# Fitting a minibinder to a Vibrio transposase protein

A phenylalanine near the start of the target chain offers its ring to our 71-residue minibinder. The target is a Vibrio transposase IS204/IS1001/IS1096/IS1165 zinc-finger domain-containing protein, or possibly one domain of it. Every structure and binding outcome here is computed rather than measured.

Target sequence: MPNHTFLSSFWEGFQIVKSHQTASLITLTLKPNSQAKCLCGLEAEAIHEYQWRHVKEAMLLGVPVELSVQTRRIKCRDCGIKTESLSWLEPYARITKRLKSYIEQLLPLLPIKQYIPVNERSLAHH

Starting binder: EREFFRELFDRLAKESDNPEEVEFLEELREKFESGEMSVEEVDERPGEISEEYDFDPEIMFQFMIIIILQQ

The predicted pose of the binder on its target:
């Protein structure tokens, strides 16, 4: 099995180059440290341009964590100009896959207390 | 400062209901603070152990973020 560290698995292909914290916000700046990949699986032939994306990450003890990520638009031999594929962030998402997963785990556990008269509710059925 | 980060570790440990997890994190924290372990060494250690124990990935993620912020 390849030797994976925790940090290499959090934001695969990226490294933290700057961090900043206040009482209400943590910001991490990420730049690439590996070859960009196309959604088709091939490594990028060239980097077309760099762009900054700002996304939310899982919180640290209730403090928001935001990422500033230098993502790449790439030239793929087979697909042309595309946004690189990331294992941890969808091309159009404003939250990481980790944060999305945490939110999804919480939804079934939240108590939902709702009083609805049964007769009226069953008429709205089905 | 160091007092601030120690408080963060203490709060994170309270989020865990797994005593083995808490003991593991306290050991890593102590070794990191003493200089016995580097960030890189701490980063590698949880991966080696998580397969043997049912550690909470949310706790481990937050722990590593606290370590990173001290750098």
């Amino acid at each position: 099995m390849p030797n994976h560290t925790f940090l290499s698995s959090f934001w695969e292909g990226f490294q933290i180059v700057k961090s900043h914290q206040t009482a209400s916000l943590i910001t991490l700046t990420l730049k690439p440290n590996s070859q960009a990949k196309c959604l088709c699986g091939l490594e990028a032939e060239a980097i077309h341009e760099y762009q900054w994306r700002h996304v939310k990450e899982a919180m640290l003890l209730g403090v928001p964590v935001e990422l500033s990520v230098q993502t790449r638009r790439i030239k793929c031999r087979d697909c042309g100009i595309k946004t690189e594929s990331l294992s941890w962030l969808e091309p159009y998402a404003r939250i990481t896959k980790r944060l999305k997963s945490y939110i999804e785990q919480l939804l079934p556990l939240l108590p939902i207390k709702q009083y609805i008269p049964v007769n009226e509710r069953s008429l709205a059925h089905h | 400062e160091r007092e601030f980060f120690r408080e963060l570790f203490d709060r994170l440990a309270k989020e865990s209901d797994n005593p083995e997890e808490v003991e593991f994190l306290e050991e890593l924290r102590e070794k990191f603070e003493s200089g016995e372990m580097s960030v890189e060494e701490v980063d590698e250690r949880p991966g080696e152990i998580s397969e043997e124990y049912d550690f909470d990935p949310e706790i481990m993620f937050q722990f590593m973020i606290i370590i990173i912020l001290q750098q």

That ring is target Phe6, which shares a helix with Leu7 and Phe10. The binder meets this helix with its own helices 3 and 4, while its helices 1 and 4 reach the target loop bearing Leu60 and Leu61. Each step makes substitutions in the best binder so far, the incumbent.

## Helix 4 and its surroundings

Binder Ile67, in helix 4, has no lasting contact with the target. Ile67 to Val: keep or toss? Keep; predicted binding improves, and Val67 enters the incumbent. The valine finds no steady partner either, so the contacts do not explain the gain.

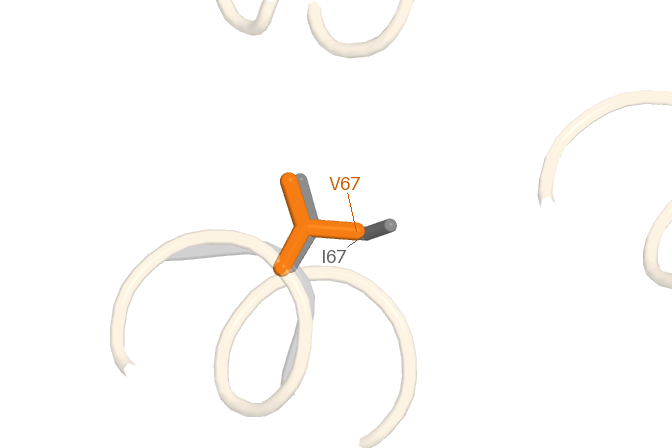
Ile67 to Val, with the old side chain gray and the new one orange; target residues, blue in other close-ups, are too distant to draw. Each close-up shows one of several predicted models, with close polar atoms joined by dashes; the text goes by what most predictions agree on, which may be fewer bonds.

Binder Glu15 grazes target Leu61, binder Ser50 grazes target Phe6, and binder Phe61 lies against target Phe10, Trp11, Glu57, Ala58 and Arg98. If the binder carried Glu15 to Leu, Ser50 to Met and Phe61 to Arg, would binding get stronger? No, it is predicted to weaken. Leu15 and Met50 settle against their neighbours, but Arg61 reaches only target Phe6 and Phe10, and hydrogen bonds to the target backbone disappear elsewhere. Those losses may outweigh the added packing.

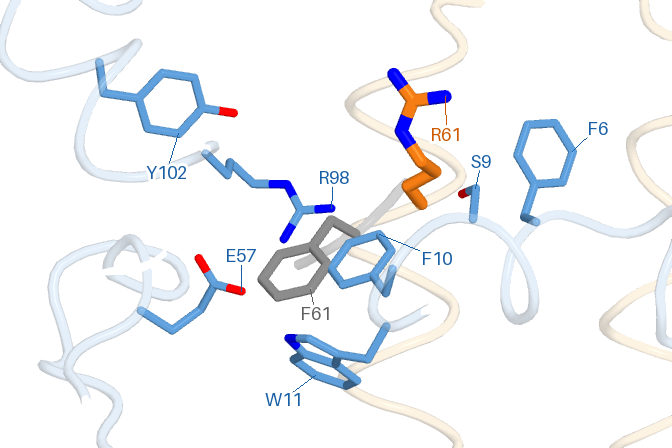
Phe61 to Arg, with target Phe6, Phe10, Trp11 and Arg98.

Binder Ile68 rests on target Leu7 and Ile16. In what direction, if any, would Ile68 to Val move binding? Steeply downward, in the prediction. Valine keeps both partners but is one carbon smaller, so it probably fills the space between them less well.

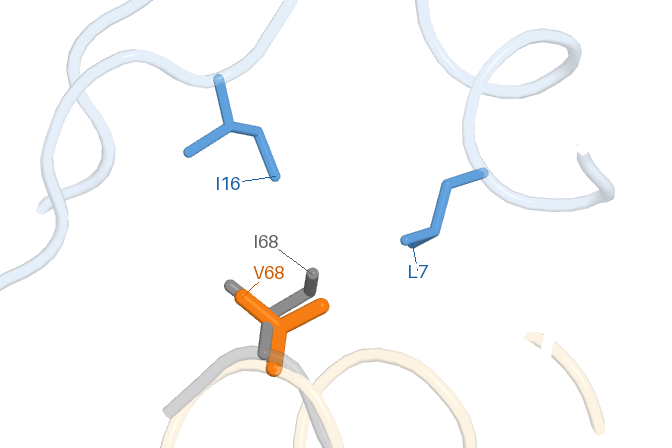
Ile68 to Val, with target Leu7 and Ile16.

Binder Glu48 has no regular partner, Phe61 covers the patch around target Phe10, and Ile65 touches target Trp11. Should a variant with Glu48 to Arg, Phe61 to Ala and Ile65 to Glu bind worse than the incumbent? Yes, far worse by prediction, with no reliable placement on the target. Removing a ring and bringing a carboxylate to an oily surface could both contribute.

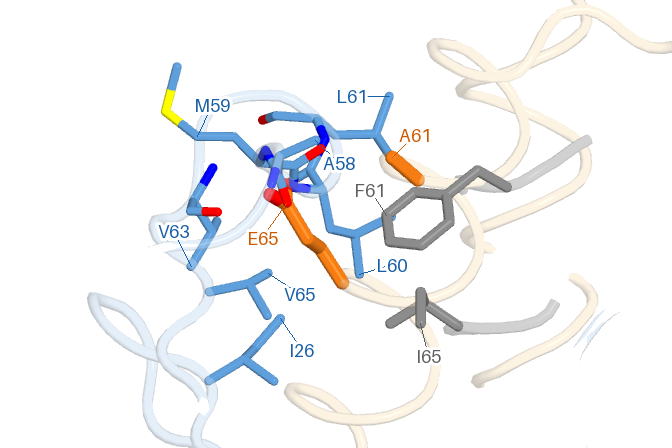
Phe61 to Ala and Ile65 to Glu, laid onto the earlier pose, with target Ile26, Met59, Leu60 and Leu61.

Further along from binder Phe61, Ile66 touches target Leu60, and Leu69 touches target Gln21 and Ile26. Might Phe61 to Ser, Ile66 to Val and Leu69 to Val give poorer binding? Yes, poorer binding is expected. Ser61 retains only target Phe10, Val66 keeps target Leu60, and Val69 loses target Ile26. Three shorter side chains probably leave the interface underfilled.

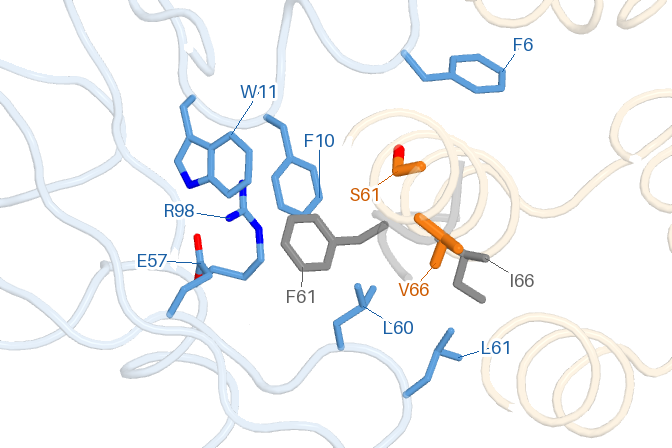
Phe61 to Ser and Ile66 to Val, with target Phe10, Trp11 and Leu60.

## Around target Phe10

Binder Pro57, early in helix 4, just brushes target Tyr102. Pro57 to Arg: keep or toss? Toss; computed binding worsens greatly. Arg57 hydrogen-bonds to target Ser9 and leans on Phe10, but binder Met64 loses that ring and binder Glu58 leaves target Tyr102. The new contacts may come at the expense of better ones.

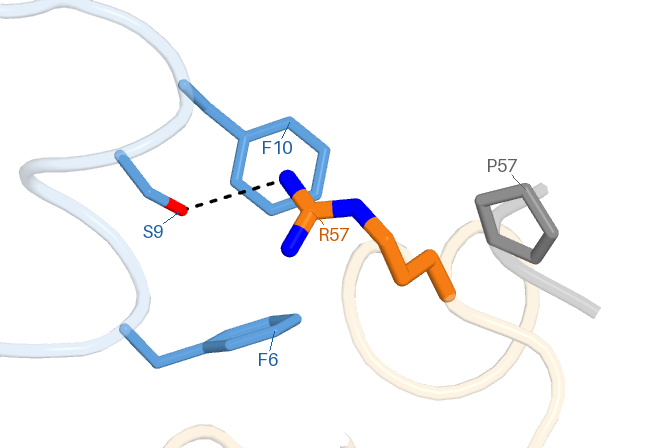
Pro57 to Arg, with target Phe6, Ser9 and Phe10.

Binder Leu8 lies against target Leu61, while Pro57 and Phe61 still sit by target Tyr102 and Phe10, respectively. With Leu8 to Gln, Pro57 to Arg and Phe61 to Arg, would binding get stronger? Yes, it is predicted to, and all three join the incumbent.

The binder shifts its position. Gln8 only skims the target, both arginines lie against target Phe10, and Arg61 hydrogen-bonds to the backbone of target Ala58 and Met59, despite the like charge of target Arg98 nearby. Each arginine has already appeared in a losing design, so their value seems to depend on this combination and its altered pose. No single substitution can take the credit.

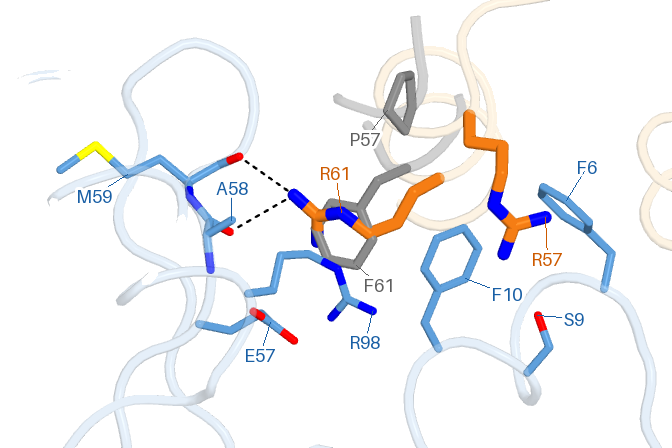
Phe61 to Arg and Pro57 to Arg, with target Phe10, Ala58, Met59 and Arg98.

Binder Pro46 and Met60 both touch target Phe6, and Arg61 now bonds to the target loop. Which way, if any, would Pro46 to Val, Met60 to Ala and Arg61 to Phe move binding? Far downward, the prediction says, leaving no trustworthy pose. Phenylalanine cannot supply arginine's hydrogen bonds, and alanine probably leaves target Phe6 less covered.

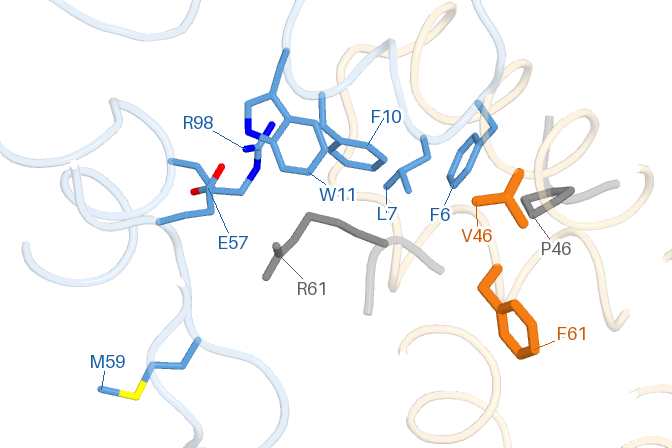
Arg61 to Phe and Pro46 to Val, laid onto the earlier pose, with target Phe6, Phe10 and Met59.

## The target's leucine loop and binder helix 1

Binder Arg57 leans on target Phe10, and Ile66 on target Leu60. Should Arg57 to Lys with Ile66 to Arg bind worse than the incumbent? Yes, modelled binding is much worse, and the arrangement is uncertain. Lysine preserves the charge, so the new charge beside target Leu60 is the likelier culprit, though neither change is tested alone.

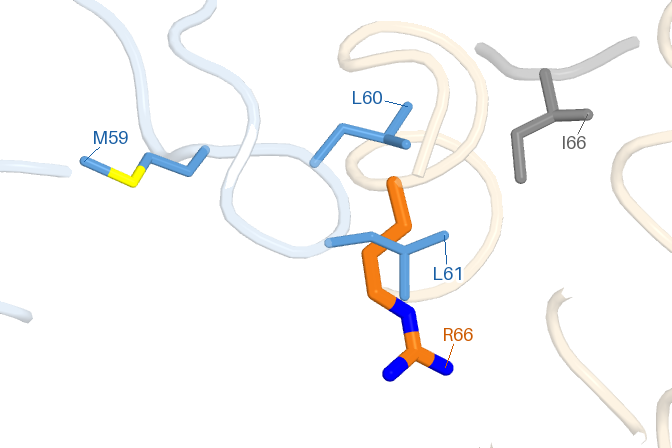
Ile66 to Arg, laid onto the earlier pose, with target Met59, Leu60 and Leu61.

Binder Gln8 skims the loop, Leu12 touches target Leu61, and binder Arg61 holds the loop's backbone. Might Gln8 to Thr, Leu12 to Arg and Arg61 to Val bind more poorly? Yes, far poorer binding is expected. No dependable pose emerges, but losing both a nonpolar contact and the hydrogen bonds is a plausible cause.

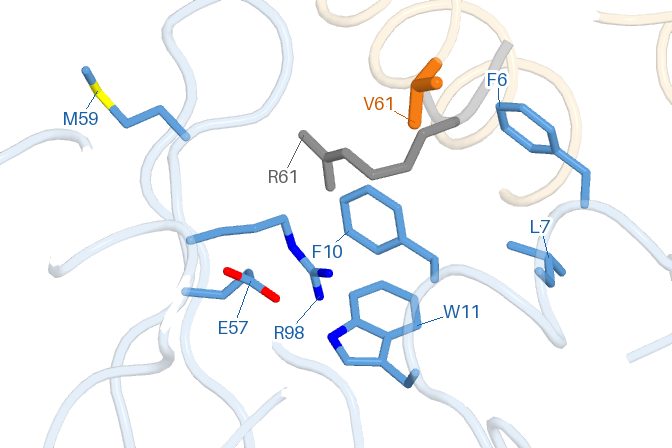
Arg61 to Val, with target Phe10, Met59 and Arg98.

Binder Leu12 meets target Leu61, which binder Glu15 also grazes, and Glu58 lightly touches target Ala58, Met59 and Arg98. Leu12 to Phe, Glu15 to Asp and Glu58 to Lys: keep or toss? Toss; predicted binding falls sharply, and the new contacts cannot be read reliably. The ring may crowd the loop, and the lysine may repel target Arg98.

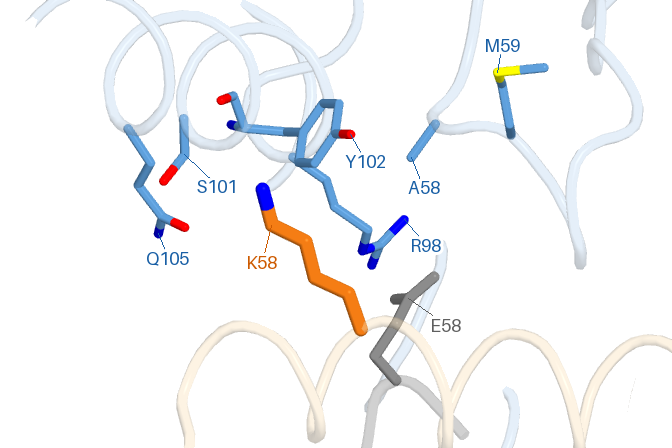
Glu58 to Lys, with target Ala58, Met59, Arg98 and Tyr102.

Binder Leu12, Met60 and Arg61 touch target Leu61, Phe6 and Phe10, respectively. If the binder carried Leu12 to Tyr, Met60 to Tyr and Arg61 to Ile, would binding strengthen? No, it is predicted to weaken greatly, with no settled pose. The rings may fit badly, and isoleucine's side chain cannot hydrogen-bond to the loop.

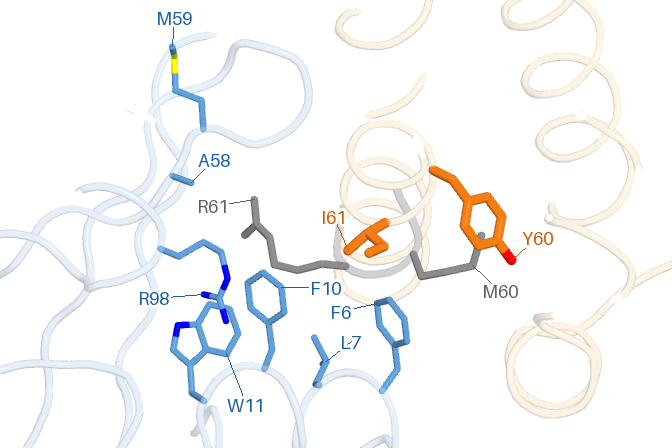
Arg61 to Ile and Met60 to Tyr, with target Phe6, Phe10, Ala58 and Met59.

Return to binder Leu12, against target Leu61. In what direction, if any, would Leu12 to Phe alone move binding? Sharply downward, as computed. The pose is too uncertain to show why, but this substitution suffices for a large loss, suggesting that shape matters here as well as hydrophobicity.

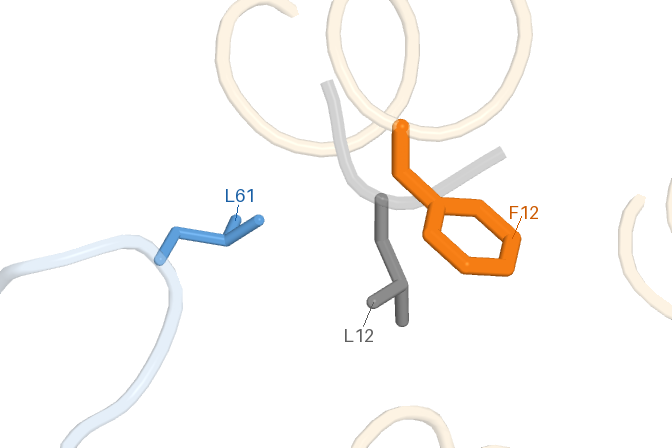
Leu12 to Phe, laid onto the earlier pose, with target Leu61.

Binder Arg11 touches target Leu61 and hydrogen-bonds to its backbone, Met60 covers target Phe6, and Arg61 bonds to the loop. Should Arg11 to His, Met60 to Gln and Arg61 to Phe bind worse than the incumbent? Yes, far worse in the prediction, without a credible placement. Replacing both arginines probably strips hydrogen bonds from the loop.

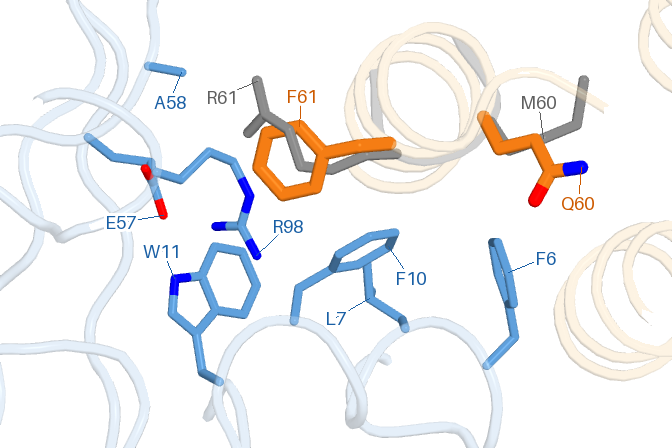
Arg61 to Phe and Met60 to Gln, with target Phe6, Phe10 and Ala58.

Binder Phe9 makes no sustained contact with the target. Might Phe9 to Ile bind more poorly? No; predicted binding is similar, and the incumbent keeps Phe9. Isoleucine also stays off the interface, which may explain the tolerance, although binder Phe4 loses its contact with target Gln21.

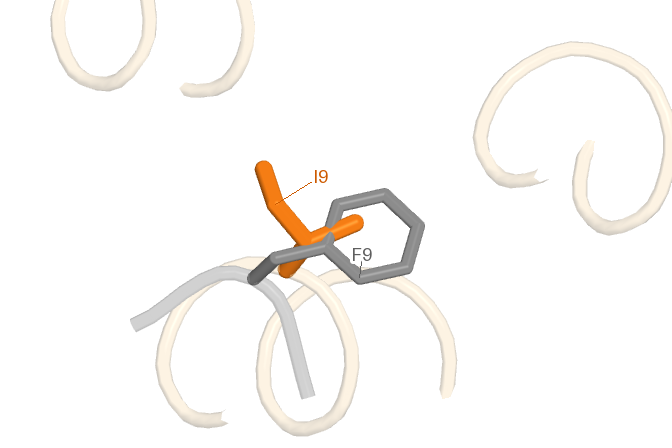
Phe9 to Ile, with no target residue near enough to draw.

## The target's strands and first helix

Binder Ile66 touches target Leu60, and Ile68 touches target Leu7 and Ile16. Ile66 to Val with Ile68 to Pro: keep or toss? Toss; modelled binding is far weaker, and no clear pose remains. Proline lacks the backbone hydrogen a helix needs and may distort helix 4, though the valine could contribute too.

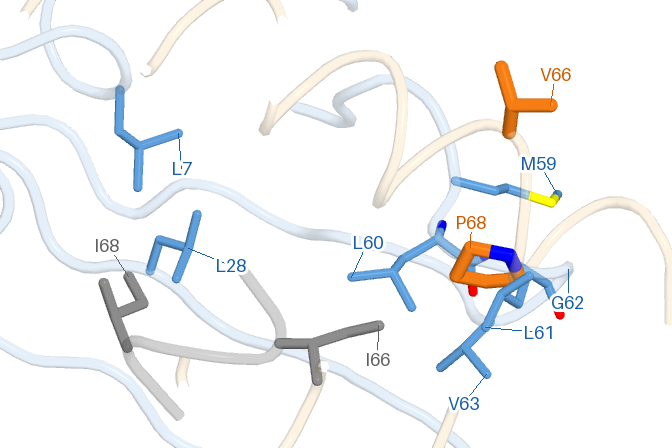
Ile68 to Pro and Ile66 to Val, laid onto the earlier pose, with target Leu7, Leu28 and Leu60.

Binder Phe4 meets target Gln21, Met60 meets target Phe6, and Leu69 spans target Ser19, His20, Gln21 and Ile26. Would Phe4 to Trp, Met60 to Gly and Leu69 to Asp strengthen binding? No, a large drop is predicted, with the binder's position in doubt. Glycine may loosen the helix, and aspartate probably suits the nonpolar target Ile26 poorly.

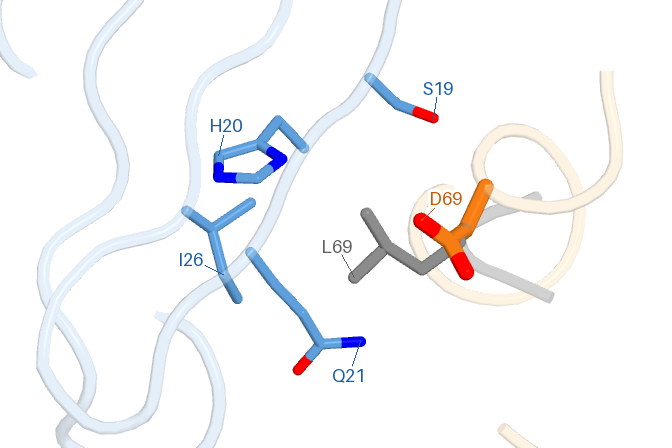
Leu69 to Asp, laid onto the earlier pose, with target Ser19, His20, Gln21 and Ile26.

Binder Asp43, in helix 3, hydrogen-bonds to target Thr5 and the backbone of target Phe6 and Leu7. Which way, if any, would Asp43 to Leu move binding? Downward, by prediction. Leucine touches target His4 instead, and binder Ile68 loses target Ile16. Aspartate probably caps the exposed amides at the start of the target helix, which a hydrocarbon cannot do.

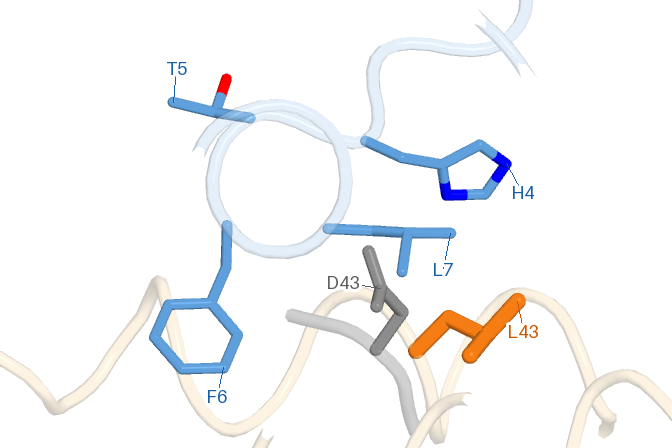
Asp43 to Leu, with target His4, Thr5, Phe6 and Leu7.

## Beside target Leu60

Binder Asp10 has no steady partner, while Gln62 touches target Leu60 and hydrogen-bonds to the backbone of target Leu61. Should Asp10 to Asn with Gln62 to Asp bind worse than the incumbent? No, it is predicted to bind better, and both are kept. Asp62 stays on target Leu60 without the hydrogen bond, binder Glu58 gains a salt bridge to target Arg98, and binder Ile68 reaches target Ser19. The benefit may therefore be indirect, and we cannot assign it to either substitution.

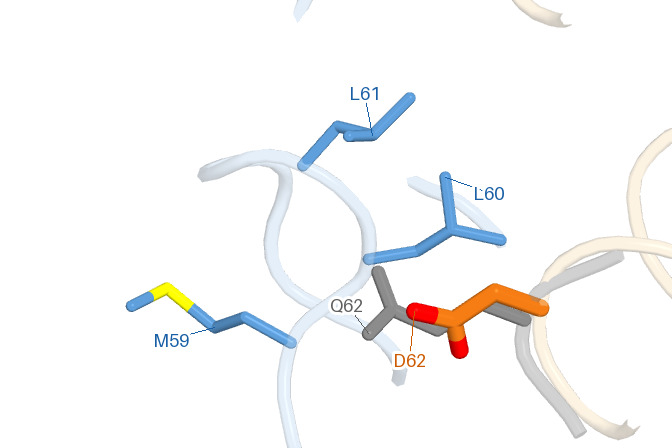
Gln62 to Asp, with target Met59, Leu60 and Leu61.

## The whole interface

The best design carries Leu8 to Gln, Asp10 to Asn, Pro57 to Arg, Phe61 to Arg, Gln62 to Asp and Ile67 to Val. Its predicted binding is far better than the starting binder's, and its interface is modelled with confidence.

Final binder: EREFFREQFNRLAKESDNPEEVEFLEELREKFESGEMSVEEVDERPGEISEEYDFDREIMRDFMIIVILQQ

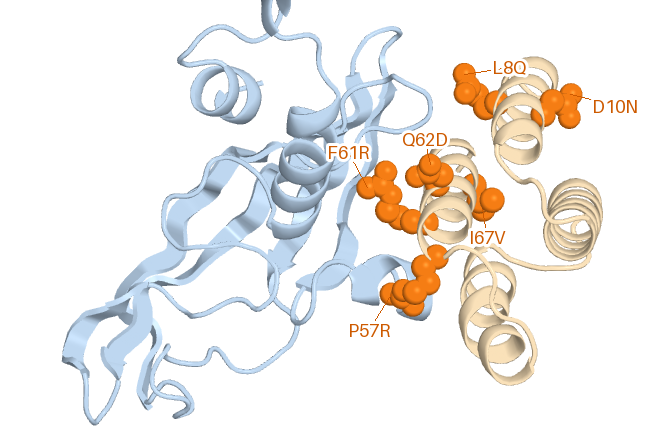
The final complex, with the target pale blue, the binder pale orange and side chains that differ from the start as orange spheres.

What, then, does this target want? The predictions favor closely fitted aliphatic side chains: binder Ile68 against target Leu7 and Ile16, and binder Leu12 against target Leu61. They also favor a hydrogen-bond acceptor, binder Asp43, at the start of the target helix. Single substitutions support all three.

Combined substitutions give less direct support for keeping binder Pro46 and Met60 on target Phe6, binder Ile65 and Ile66 on target Leu60, and binder Leu69 on the strands. The loop's backbone appears to welcome donors, binder Arg11 and Arg61, while target Arg98 pairs with an acid, binder Glu58. Binder Arg57 and Arg61 are favored only together and alongside Gln8.

The predictions argue against shrinking binder position 68, putting a ring at 12 or replacing the acid at 43 with leucine. More tentatively, they disfavor charges at 65, 66 and 69, and glycine or proline within the body of helix 4.